Biochemist: A lone tryptophan sits among the arginines at this site on a tetratricopeptide repeat protein from Plastoroseomonas hellenica.

The target is: MADFNEALRLDPRYATALANRGLVYLLREDPDRALADFEALVAQEPRDIQGLRGRGRARALKGDLAGAAEDADRLLALAPGAADGYEVRGLLRLLRGEFGPAREDYDRAIAINGRRWEFPLERGIARERLGDAEGARADQSLAERIVGEGRSGANPDVLARRRSALSSRLAPLGAPN

The starting 64-residue minibinder is: MKFTKKDIKEIIKEAKKAKKENDWDNEDVIQFIGAKVEKAPDPNPEKIWYYIVYYLFNEGDEDD

Predicted starting complex, target first:
Amino acid sequence: MADFNEALRLDPRYATALANRGLVYLLREDPDRALADFEALVAQEPRDIQGLRGRGRARALKGDLAGAAEDADRLLALAPGAADGYEVRGLLRLLRGEFGPAREDYDRAIAINGRRWEFPLERGIARERLGDAEGARADQSLAERIVGEGRSGANPDVLARRRSALSSRLAPLGAPN
Amino acid sequence: MKFTKKDIKEIIKEAKKAKKENDWDNEDVIQFIGAKVEKAPDPNPEKIWYYIVYYLFNEGDEDD
């Protein structure tokens, strides 16, 4: 570990290594370690789209929703035609309980990039909370199709794992105010 | 029951092939590698993930 980390810091491909390790941590549902890697990436490359996307996602999952919003705003300014800003803003809005606005951001993200299983899975969670059970079922089927058709490198286990991780961060359905 | 260097190179070769065949981005590739490593009987799979990711993105000198 120490030798690997030191070699990364000396290598001119260091930014790519940070981005990829941060993504591994996000896929393992470890936003603490993911955040450390994406913070280092953004410190080195302040305008890096993957760094800002990863940091924004990790910040949102850790409950730093204001920090996630800053990263989403930066992404939308830097690359308004890319899904990245809508992805980050959709996630922070979902975790903030703003389910209508979250769904709208995921709608835009899906229209830009239809190959991501994460977007319909997470939109489906927002749709459940809005009482749109039919839409939520359609989104679950779409996420399953994306993984099942090999459009993603993921296996089907990721769908339940991500839903469980997000559900643990959301208020239970029917919870009192 | 550790991953050998040969095992790691084989996973990377599979990942490159799958990436090309499916037009995957980096996140898709990382998810594929993760799934392969998670099923391995290595006592420290997190370390193997880091090595595979590092090797994949530093392999330019080893591709022929």

Structural biologist: Every structure and outcome here is computed, with no experiment to confirm it. We compare each mutant with the template, the best design so far.

Biochemist: Which way does D23V+F32N+Y54F shift affinity?

Structural biologist: Sharply downward, by prediction, with no reliable binding mode. In the template, binder Asp23 and Phe32 use their backbones to hydrogen-bond with target Arg115 and Gly153, respectively. Phe32 also rests against that glycine, a fit asparagine may lose, but no edit is isolated.

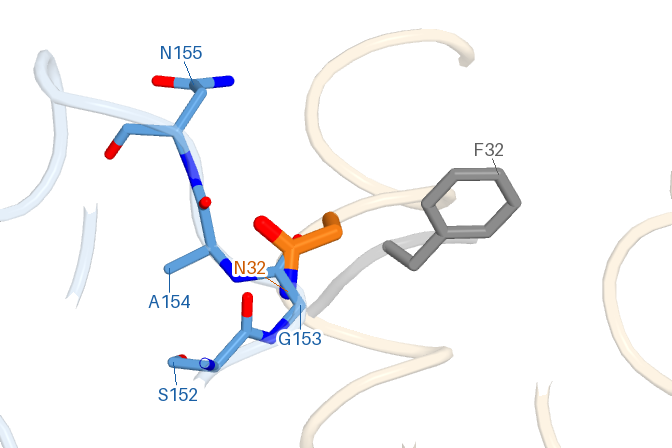
F32N overlaid on the template's pose near target Gly153, with the old side chain gray, the new one orange and target residues blue. Each close-up shows one of several predicted models, with close polar atoms joined by dashes; the description keeps to bonds found in a majority of the models.

Biochemist: Is D28F+Q31D+E38K tighter or looser than the template?

Structural biologist: Far looser in the prediction, and its placement is uncertain. The template's Asp28 touches target Ser152, Gln31 hydrogen-bonds to target Trp117, and Glu38 pairs with target Arg161. Lysine could turn that last attraction into repulsion.

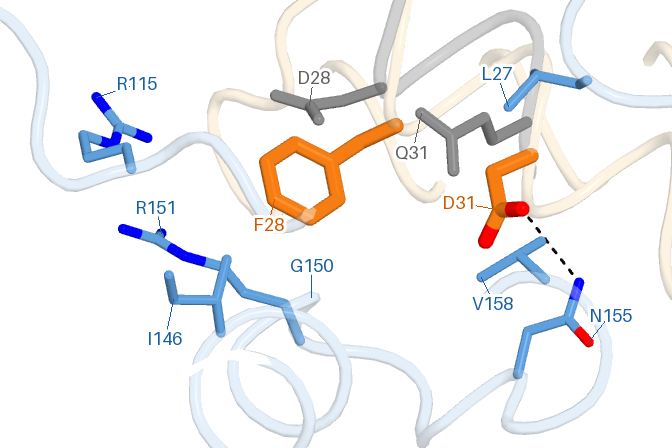
Q31D and D28F, with target Leu27, Arg115, Arg151 and Asn155.

Biochemist: Should I expect E27H+D28K+Y54R to boost binding?

Structural biologist: No, expect a steep decline, with no dependable pose. Binder Glu27 forms salt bridges with target Arg53 and Arg116 in the template. Removing acids and adding bases probably suits this arginine-rich surface poorly.

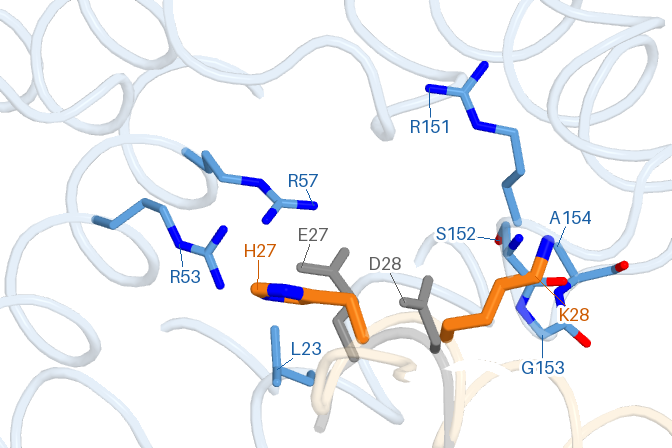
E27H and D28K overlaid on the template's pose, near target Arg53, Arg57 and Ser152.

Biochemist: Predict the direction for Q31R+G34L+F57L.

Structural biologist: Upward; affinity likely rises, and this becomes the template. Binder Arg31 trades glutamine's hydrogen bond to target Trp117 for a salt bridge with Glu118, while lying against the tryptophan. Leu34 reaches target Val24, Leu27 and Arg28, where glycine offered nothing. Leu57 shifts from target Asn20 to Arg13. The new charge pair and nonpolar contact may both help, although binder Phe32 loses its backbone hydrogen bond.

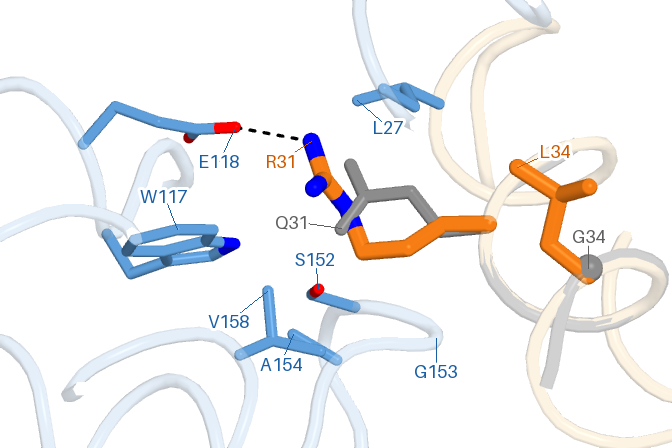
Q31R and G34L, with target Leu27, Trp117 and Glu118.

Biochemist: Does L34M+P43E make a tighter or a looser binder?

Structural biologist: Looser, as modelled. Methionine meets the same target residues as leucine, and binder position 43 stays off the interface. Binder Glu38 loses a recently gained salt bridge to target Arg28, but contacts at the edited positions don't explain the decline.

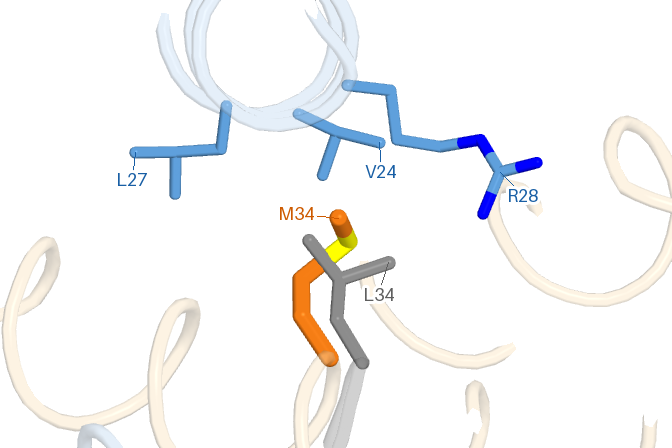
L34M beside target Val24, Leu27 and Arg28.

Biochemist: Would R31M+E46K boost binding?

Structural biologist: No, expect a decline. Binder Met31 keeps arginine's packing but cannot form its salt bridge with target Glu118. Lys46 gives up a faint contact with target Tyr25, and binder Ile30 loses packing too. The missing charge pair is one plausible cause.

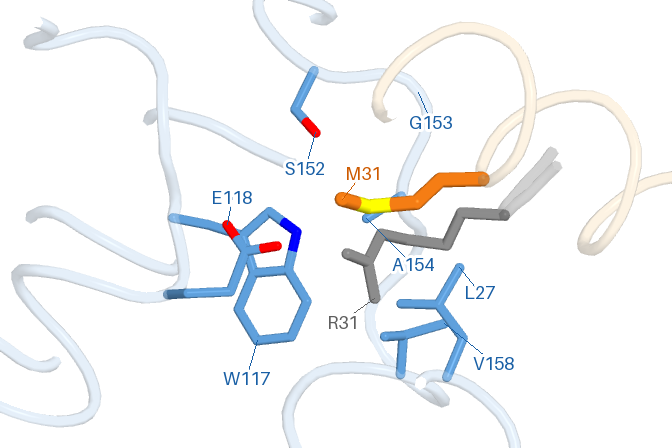
R31M beside target Leu27, Trp117 and Glu118.

Biochemist: Where does E10Q+L34G+P45A send affinity?

Structural biologist: Likely far downward, and no trustworthy complex emerges. Glycine removes the binder side chain covering target Val24, Leu27 and Arg28, and may weaken the helix. That is my main suspect, since binder Glu10 and Pro45 have little or no target contact, though either could affect folding.

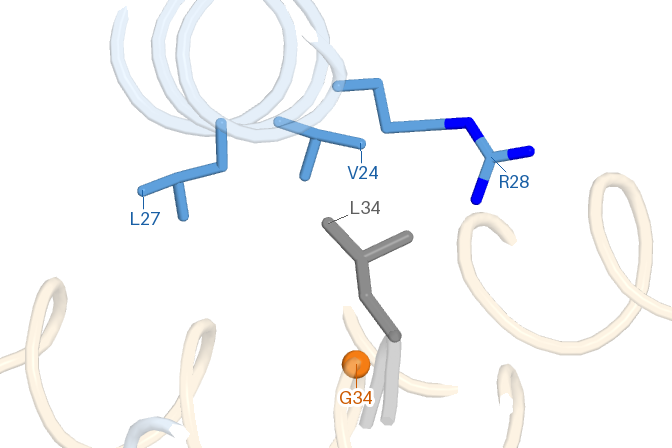
L34G, with target Val24, Leu27 and Arg28.

Biochemist: Relative to the template, is A35N+Y54M+G60N tighter or looser?

Structural biologist: Neither; predicted affinity is about the same, so the template stays. Binder Ala35 only grazes target Asn155, whereas Asn35 hydrogen-bonds to the backbone of target Gly153. The other edited positions make no lasting contact, and the added bond brings no evident net gain.

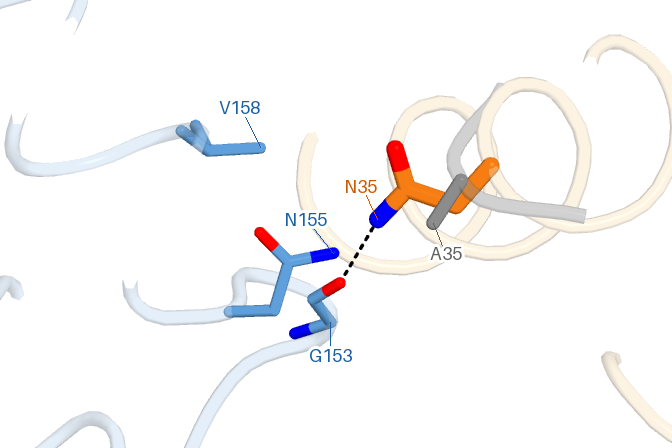
A35N near target Gly153, Asn155 and Val158.

Biochemist: Should I expect a boost from W49Q+Y54M?

Structural biologist: Yes, a boost is likely, and both edits carry forward. Binder Trp49 has no stable partner, but Gln49 lies against target Val24 and Tyr25 and hydrogen-bonds to the tyrosine. Position 54 still makes no firm contact, so I suspect the glutamine, without ruling out help from methionine.

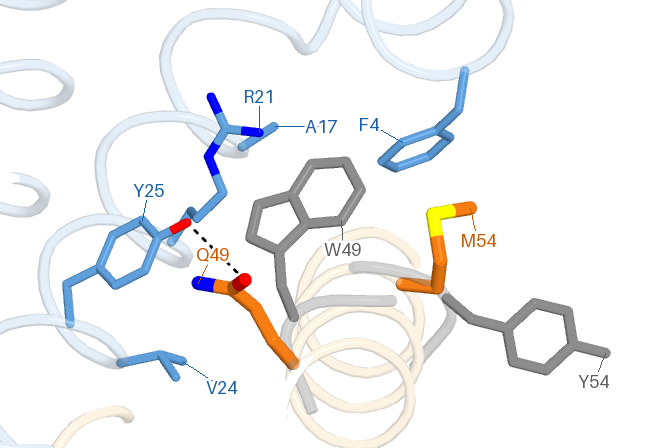
W49Q and Y54M, with target Ala17, Arg21, Val24 and Tyr25.

Biochemist: In which direction does D23V+N58Y move affinity?

Structural biologist: Downward; it likely drops. Binder Asn58 only brushes target Arg13, while Tyr58 leans on it and hydrogen-bonds to target Asp11. However, Val23 loses a marginal contact with target Arg115, and binder Glu27 loses its bridge to target Arg116. Weaker charge attraction may outweigh the tyrosine's contacts.

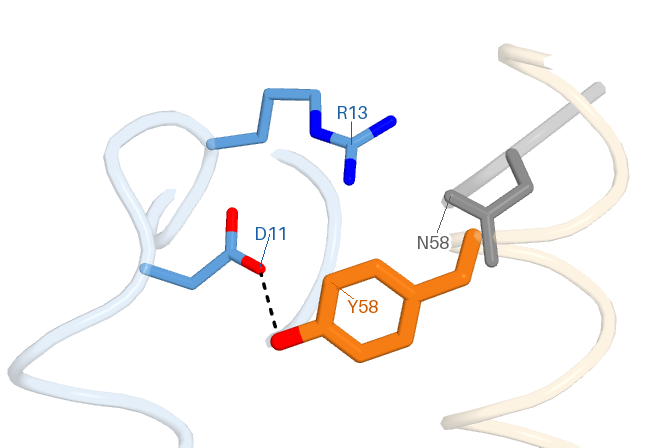
N58Y beside target Asp11 and Arg13.

Biochemist: Is the E27G+R31Y mutant tighter or looser?

Structural biologist: Much looser, by prediction. Gly27 forfeits salt bridges to target Arg53, Arg57 and Arg116. Tyr31 preserves the packing and hydrogen-bonds to target Arg162, but the bridge to target Glu118 disappears. Aromatic contact apparently cannot replace these charge pairs.

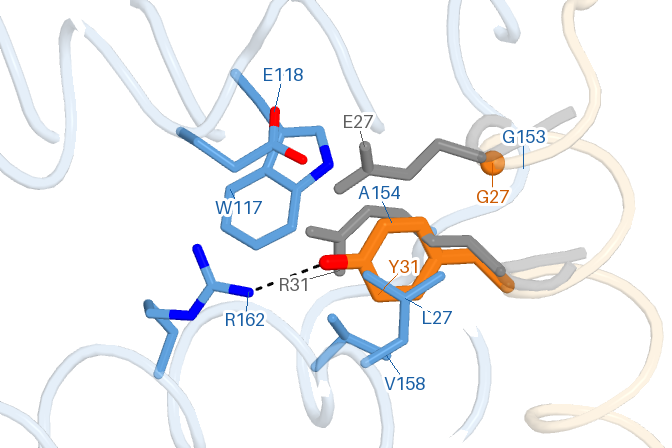
R31Y and E27G, with target Trp117, Glu118 and Arg162.

Biochemist: Is K16R+Y50L likely to boost binding?

Structural biologist: Yes, a gain is predicted, making this the template. Binder Tyr50 has no consistent contact at this stage, whereas Leu50 nestles among target Phe4, Arg21, Val24 and Tyr25. The smaller side chain may fit that largely nonpolar patch better. Binder Glu46 also gains a bridge to target Arg33, while position 16 remains outside the interface.

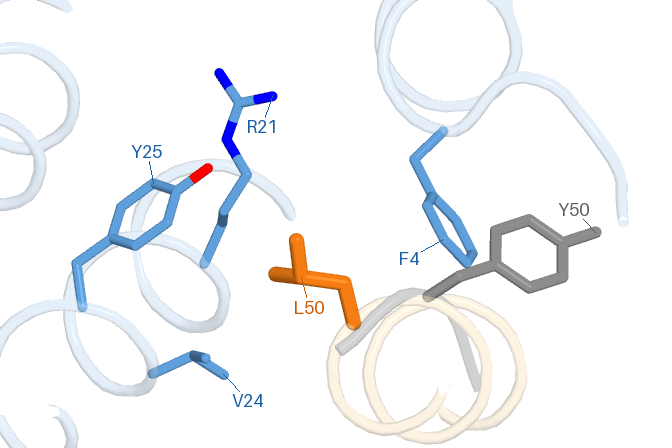
Y50L among target Phe4, Arg21, Val24 and Tyr25.

Biochemist: Predict how A35N+N58V shifts affinity.

Structural biologist: Downward; a large drop is likely. Asn35 turns alanine's light contact with target Asn155 into a hydrogen bond, and Val58 skims target Arg13 much as asparagine does. Binder Leu57 loses contact with target Asn20, but these changes hardly explain so large a fall.

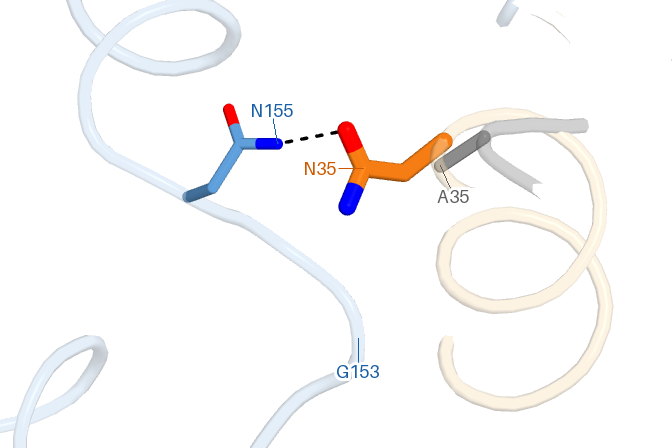
A35N beside target Gly153 and Asn155.

Biochemist: Tighter or looser with W24N+N26Y?

Structural biologist: Far looser, as computed, with no credible placement. In the template, binder Trp24 lies along target Ser152 and Gly153 and hydrogen-bonds to the Gly150 backbone, while binder Asn26 bonds to target Asn20. Shrinking one side chain and enlarging the other may disrupt both attachments.

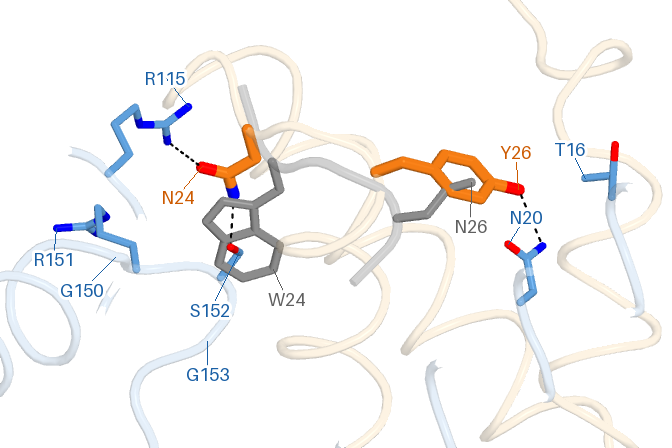
W24N and N26Y, with target Asn20, Gly150, Ser152 and Gly153.

Biochemist: Should A35N+P41G boost binding?

Structural biologist: Yes, a boost is likely, and the template takes both edits. Asn35 replaces alanine's glancing contact with a hydrogen bond to the target's Gly153 backbone. Binder Lys39 gains a bridge to target Asp157, and Trp24 reaches target Arg151. Position 41 stays clear of the target, but since earlier mutants containing A35N bring no gain, a more flexible binder loop may matter.

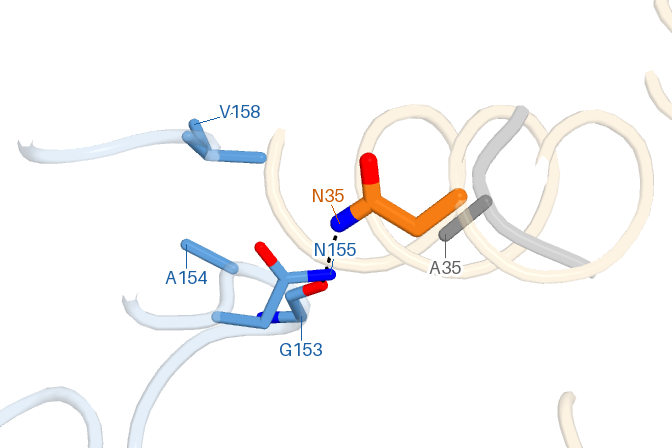
A35N with target Gly153, Ala154, Asn155 and Val158.

Biochemist: Which way does affinity go with K19R+L56V?

Structural biologist: Steeply downward, in the prediction. Neither original residue engages the target. Val56 now meets target Thr16 and Ala17 and bonds through its backbone to target Arg13, but the binder shifts, losing salt bridges to target Asp157 and Arg28. That rearrangement may cost more than it gains.

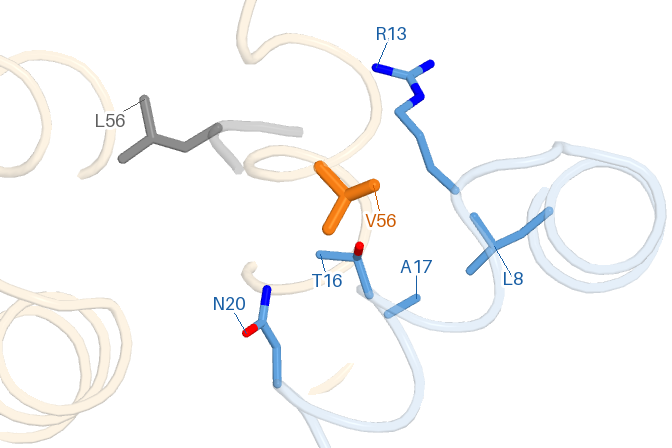
L56V near target Arg13, Thr16 and Ala17, with the old binder overlaid on the new pose.

Biochemist: Is N35Q+N58G a tighter or a looser binder?

Structural biologist: Neither; expected affinity roughly matches the template, which stays. Gln35 hydrogen-bonds to target Asn155 instead of Gly153. Gly58 loses asparagine's contacts with target Thr16, Ala17 and Asn20, and the bridge to target Asp157 goes too. Gains and losses may cancel.

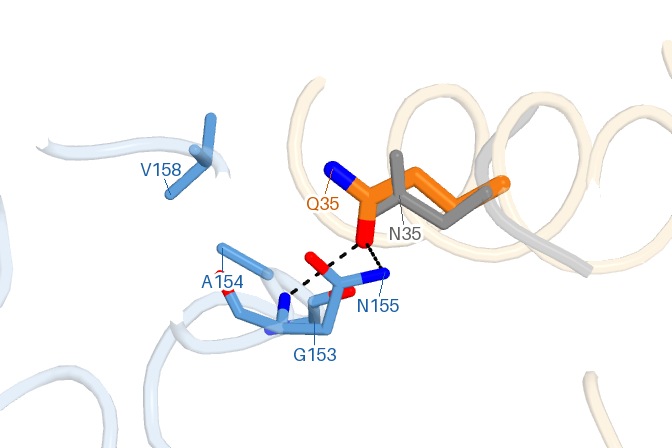
N35Q beside target Gly153, Ala154 and Asn155.

Biochemist: Which design is best overall?

Structural biologist: The one carrying K16R+Q31R+G34L+A35N+P41G+W49Q+Y50L+Y54M+F57L, which is predicted to bind far better than the start.

Its sequence is: MKFTKKDIKEIIKEARKAKKENDWDNEDVIRFILNKVEKAGDPNPEKIQLYIVMYLLNEGDEDD

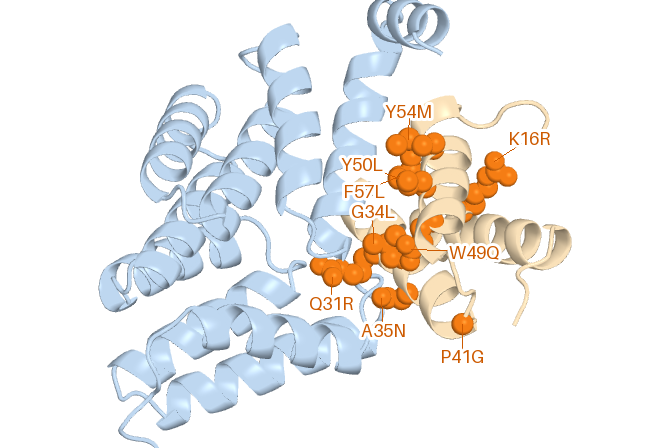
The whole final complex, with the target pale blue, the binder pale orange and side chains that differ from the start as orange spheres.

Biochemist: So what does this target want from a binder?

Structural biologist: The predictions favor complementary charges around a nonpolar center. On the binder's second helix, they favor an acid at 27 facing target Arg53, Arg57 and Arg116, and arginine at 31 lying against target Trp117 and pairing with Glu118. Binder Glu38, Lys39 and Glu46 add further salt bridges.

Aliphatic side chains at binder positions 30, 34, 50 and 53 cover the patch around target Val24, Tyr25 and Leu27. Binder Trp24 and an amide at 35 engage the target loop around Gly153. Binder Asn26 and Asn58 hydrogen-bond to target Asn20, and Gln49 ends up bonded to target Arg28.

The predictions disfavor removing the charges at binder positions 27 and 31, shrinking 24 or 34, or putting valine at 56 or 58. Because the edits come in groups, each preference is an inference. Above all, avoid gaining a local contact at the expense of the central salt bridges.